The binder covered a patch of loops, strands and helices on L-malyl-CoA/beta-methylmalyl-CoA lyase (citE1) from Haloarcula marismortui, where hydrophobic side chains lay among charged ones.

Target: MTRLCRTFQTAPAAIPNDNSAKFLVSGLTSKGFQAPDWLVPDIEDGTAPSMKDEAVDNIIEHIPDHADDFAGDILPRVEWAYDDANARERGIEQVTRLAEAVGEELDGFVFPKVGRLDDVRDAAGVIADAERDAGLPEGTLEMAIILETAPGRSDLREICQYATDSRLSGLVFGPVDYTAELGGRTLDGERPRWDGLLEALSNETSAADIVAIGGPFDQLFHERAGVTYYNAEGYADQVAYEATIGIDGSWSLHPKQTEQANRIHMPTVEEMERDLHKIESFNEAKREGTGAVVVDGQMVDEATYKNFANTVKTVRAIDETHPAQTEAYYDDDLLARARDVELIFG

Starting nanobody (VHH): QVQLVESGGGMVQPGGSLRLSCAASGFTFSSYEMSWVRRAPGKGPEWVSTISSSGGSTSYADSVKGRFTISRDNAKNTLYLQMNSLKPEDTALYYCARGFKVYYHGKTYYGMDVWGQGTQVTVSS

Structures and outcomes were all computed, so every statement about binding is a prediction from a modelled interface, not a measurement. Numbering is sequential along each chain and follows no antibody scheme.

At the start, binder framework residues V37, P45 and W115 gathered around target V227. CDR3, the third hypervariable loop, supplied most other contacts and held every position substituted below.

## Variant 1

With V102W, Y103V, M112L and D113Q, the nanobody ranked far worse than its parent, the starting design. Binder V102 had rested on target L220 and H254, Y103 on P12, I15, P16 and F23, and M112 on V227, while D113 formed a salt bridge with target K256. The variant could not be placed reliably. Losing the Y103 ring and a charge pair may have hurt, but no substitution could be singled out.

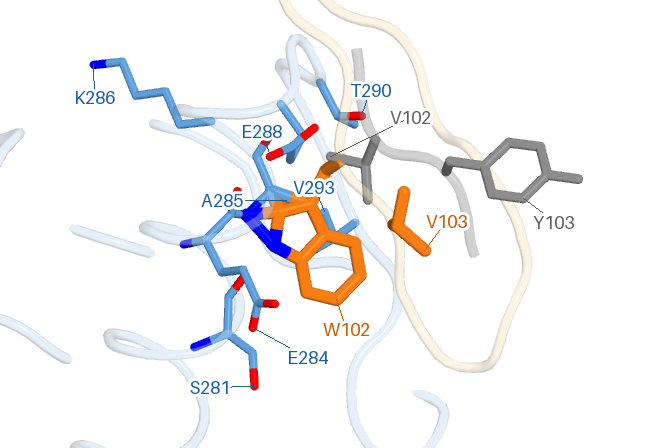
V102W and Y103V near target E284, K286 and V293, with the old binder laid onto the new pose, old side chains gray, new ones orange and target residues blue. Throughout, dashed lines are the polar contacts of just the one model drawn; the text follows the consensus of the predictions, so the two can differ.

## Variant 2

Combining K101N, V102F, Y104T and M112V was predicted to be severely damaging. In the parent, K101 only grazed the target, whereas Y104 lay against target D218 and L253, and M112 made backbone hydrogen bonds with target T228 and Y230. No dependable pose emerged, leaving crowding at binder position 102 and lost packing at 104 as conjectures.

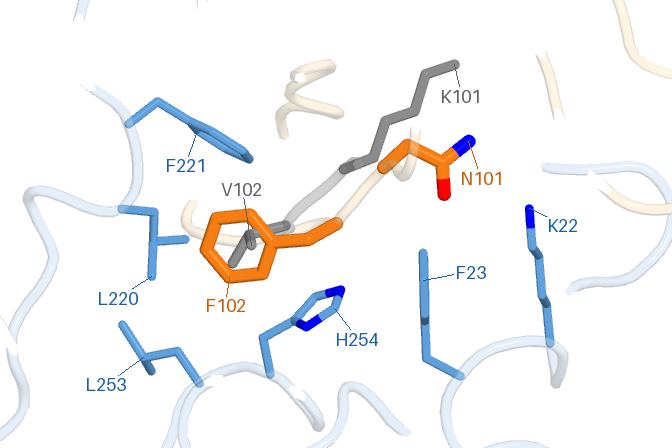
V102F and K101N beside target K22, F23, L220 and H254.

## Variant 3

Y104F, H105S, K107S, T108L and Y109R together ranked slightly better, and this variant became the parent. Binder F104 kept the packing on target D218 and L253 without a hydroxyl. Binder S105 gave up target V176, R109 kept target F221 but lost L220, L108 brushed target F23, and position 107 stayed unengaged. These contacts did not explain the small gain.

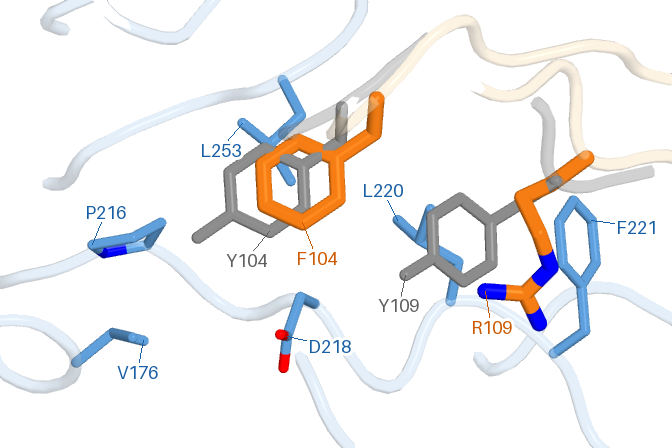
Y104F and Y109R with target D218, L220, F221 and L253.

## Variant 4

After F100W, Y103F and M112D, the modelled interaction got weaker, and the parent was kept. Binder F100 had nestled among target F221, Y230, H254 and K256. In a shifted pose, the larger tryptophan exchanged Y230 and K256 for F23 and P255, and binder F103 left the target's P12 patch for A48. Binder D112 retained a backbone hydrogen bond to target T228 but lost methionine's packing on V227. A carboxylate probably suited that nonpolar neighbour poorly, though its effect was not isolated.

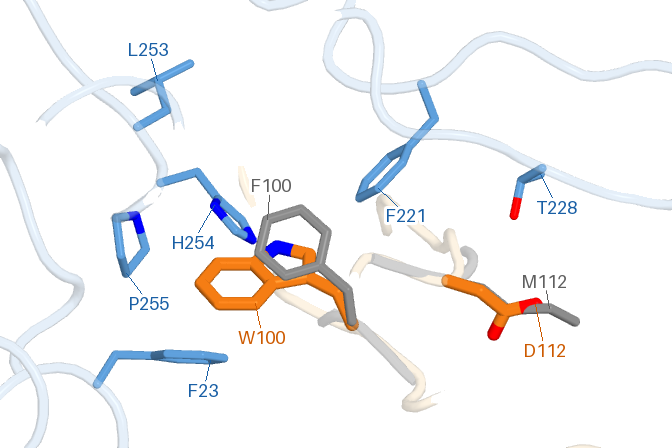
F100W and M112D with target F23, F221, T228 and H254, the old binder laid onto the new pose.

## Variant 5

F100S, Y103L, Y110I and D113M left the nanobody far less likely to bind, by the model. Binder Y110 had only skimmed target F221 and T228, but F100 and Y103 had packed extensively, and D113 had paired with target K256. No trustworthy pose was found. Removing three rings and a charge plausibly took away too much of the loop's support.

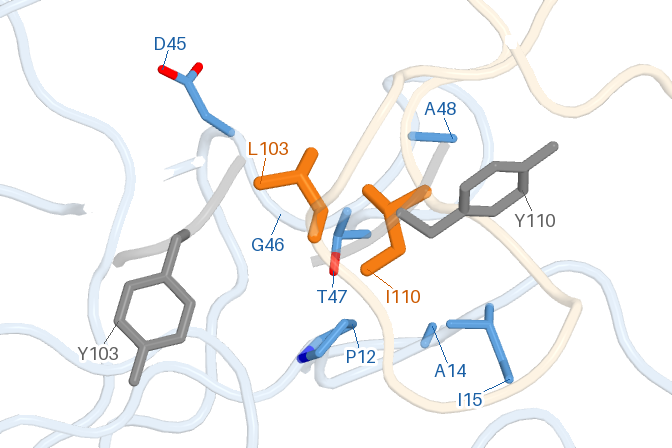
Y103L and Y110I near target P12, I15 and D45 to A48, with the old binder overlaid on the new pose.

## Variant 6

The variant carrying K101E, V102L, F104Y and S107K outperformed the parent in silico and replaced it. Binder E101 kept a backbone hydrogen bond to target H254 and added a salt bridge with K22. Binder L102 held target L220 and H254 as valine had, while the restored Y104 reached L220 as well as D218 and L253. Binder K107 stayed free, and L108 settled onto target F23. Both the charge pair and the extra packing may have contributed.

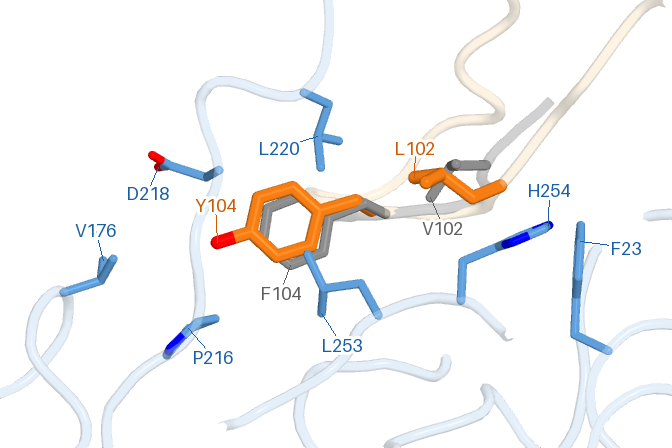
V102L and F104Y among target D218, L220, L253 and H254.

## Variant 7

L102Y with K107T ranked far worse. Binder Y102 kept target L220 but traded H254 for F221, and nearby Y104 lost its hold on target L220. Neither residue at binder position 107 made steady contact, so the likelier cause was an aromatic ring fitting badly where leucine had sat.

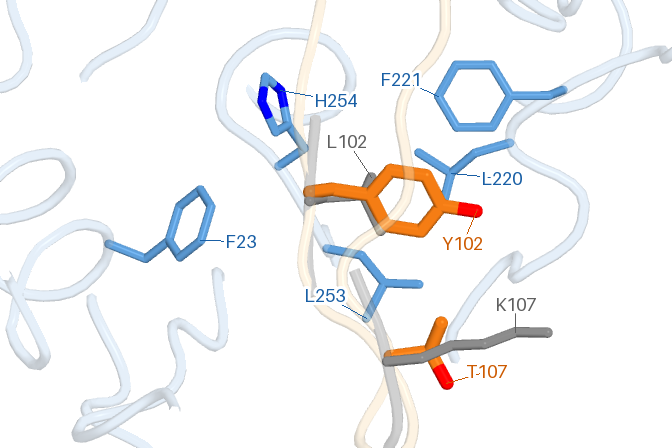
L102Y and K107T, shown with target L220, F221 and H254.

## Variant 8

With L102V, S105R and K107T, the modelled interaction became slightly weaker. Where serine had made no lasting contact, binder R105 formed salt bridges with target D45 and D177 and leaned on V176. Binder V102 still met target L220 and H254, but Y104 lost target L220 and framework P45 lost target R224. The new salt bridges brought no net gain, perhaps offset by lost packing or the cost of stripping water from charges.

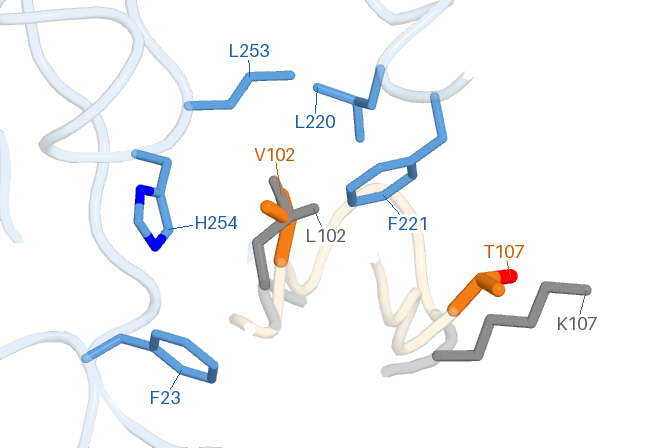
L102V and K107T, with target F23, L220 and H254 in view.

## Variant 9

F100W and L102T together underperformed in silico, leaving variant 6 as the parent. The pose shifted, with binder W100 again exchanging target Y230 and K256 for F23 and P255. The smaller, more polar T102 gave up leucine's packing and merely grazed target P12, L220 and L253. In the binder's CDR1, S31 gained hydrogen bonds to target N19 and K22, but E101 lost its backbone bond to target H254. The gains apparently fell short of the losses.

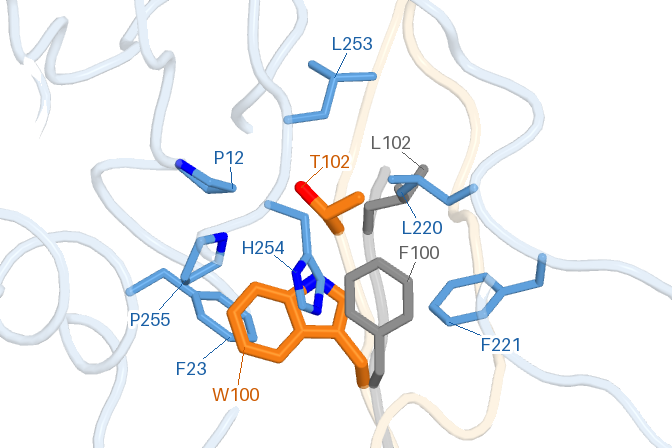
F100W and L102T beside target F23, F221, H254 and P255, the old binder superimposed on the new pose.

## Variant 10

F100W, E101K and L102T were jointly predicted to be advantageous and were carried forward. In a shifted pose, binder W100 lay against target F23, L220, F221 and H254, while T102 lightly touched target P12 and F23. Binder K101 lacked glutamate's bonds to target K22 and H254, but S31 hydrogen-bonded to target N17, N19 and K22. As in variant 9, binder R98 moved clear of the like-charged target K256.

Only position 101 separated this variant from variant 9, so lysine made the difference in this background. Since it merely brushed target F23, its benefit was probably indirect, perhaps freeing the loop to settle differently.

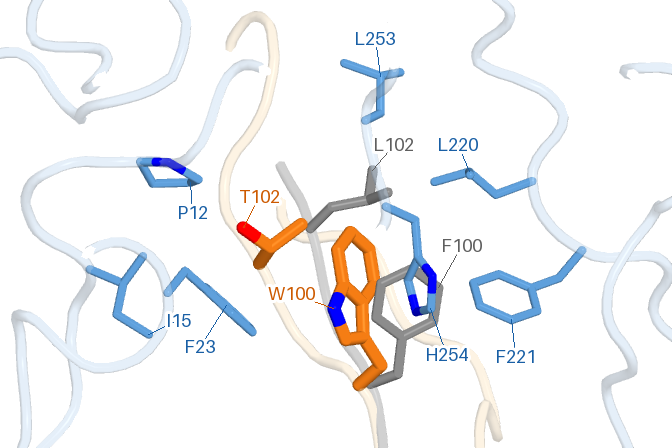
F100W and L102T with target P12, F23, L220, F221 and H254, the old binder laid onto the new pose.

## Variant 11

T102V alone ranked slightly worse. Replacing the hydroxyl with a methyl turned a glancing contact with target P12 into packing. Binder Y103 gained target P16 but lost G46 and T47, and binder S31 lost its bond to target N17. The more hydrophobic residue may have drawn the loop toward P12 at a small cost elsewhere.

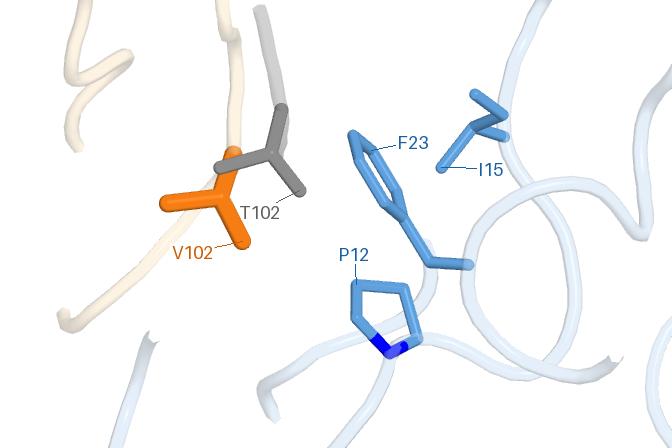
T102V next to target P12, I15 and F23.

## Variant 12

W100F, K107T and L108I made the modelled interaction far weaker. Binder positions 107 and 108 had no steady contact before or after. Binder F100 lost target F23 and L220 and regained Y230. As the pose shifted, binder S31 lost its hydrogen bonds and R98 returned near target K256, suggesting that the larger ring had sustained the parent's arrangement.

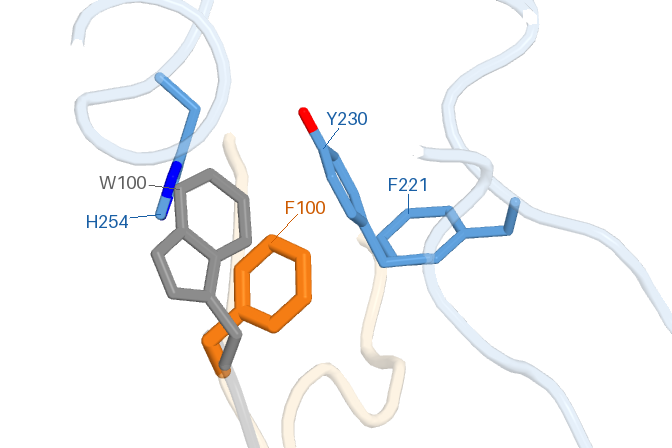
W100F with target F221, Y230 and H254, the old binder overlaid on the new pose.

## Variant 13

Bearing W100F, Y104W and K107T, the nanobody was much less likely to bind, by the model. Binder W104 added target P216 and D218 to tyrosine's contact with L253. However, binder F100 again let go of target F23 and L220, S31 lost its bonds, and R98 approached target K256. Broader packing at 104 evidently did not compensate for the shifted pose.

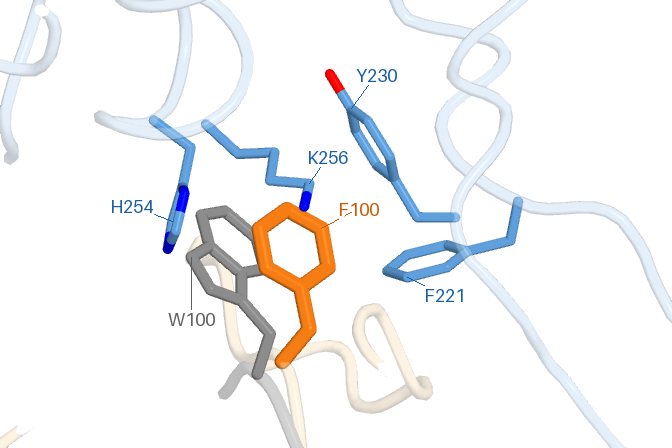
W100F among target F221, Y230, H254 and K256, with the old binder superimposed on the new pose.

## Variant 14

On its own, K107T was predicted to be tolerated, ranking about level with the parent, which was retained. Neither side chain engaged the target steadily. This pointed to the accompanying substitutions as the likelier causes of earlier losses involving K107T.

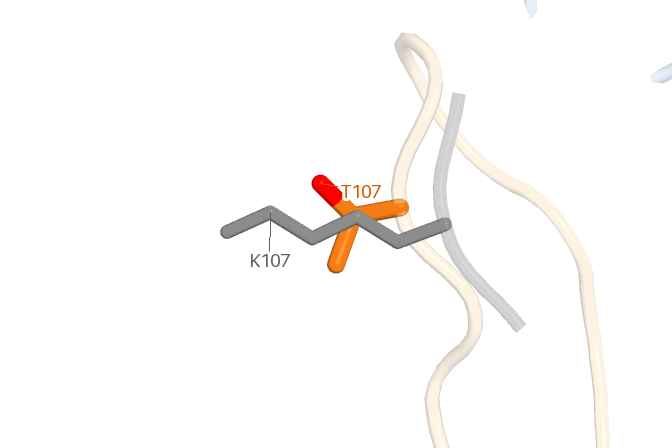
K107T, with no target residue close enough to be drawn.

## The resulting design

Variant 10 was the best overall, ranking far better than the start, with a moderately confident predicted interface. Its net substitutions were F100W, V102T, H105S, T108L and Y109R.

Final nanobody: QVQLVESGGGMVQPGGSLRLSCAASGFTFSSYEMSWVRRAPGKGPEWVSTISSSGGSTSYADSVKGRFTISRDNAKNTLYLQMNSLKPEDTALYYCARGWKTYYSGKLRYGMDVWGQGTQVTVSS

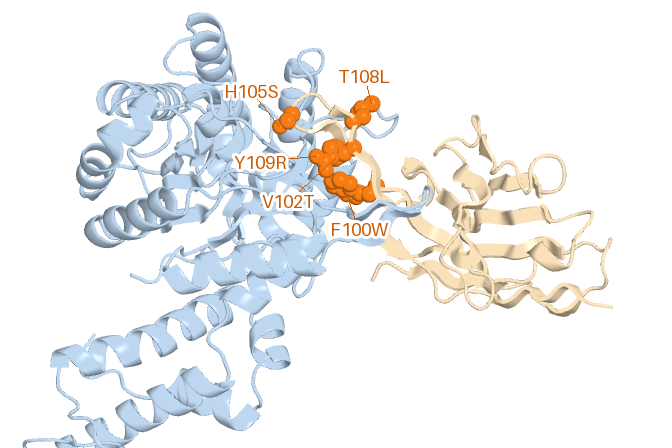
The whole final complex, target pale blue and binder pale orange, with side chains that differ from the start as orange spheres.

The predictions favored tryptophan at binder position 100, spanning target F23, L220, F221 and H254, but only when accompanied by K101 and a small residue at 102, where threonine slightly outranked valine. That pose brought binder S31 and Y32 to target K22.

The favored interface also placed binder tyrosines 103 and 104 on target G46 to A48 and on L253, respectively. Binder R109 supplied a positive charge for target D218, and D113 hydrogen-bonded to target H254 and K256. Nonpolar binder residues V37, P45, M112 and W115 surrounded target V227. None of these was tested singly.

The predictions disfavored combinations that put an aromatic ring at binder position 102, replaced Y103, M112 or D113, or returned W100 to phenylalanine. Extra salt bridges and packing did not reliably improve the ranking, and are best judged by what happens to the whole loop.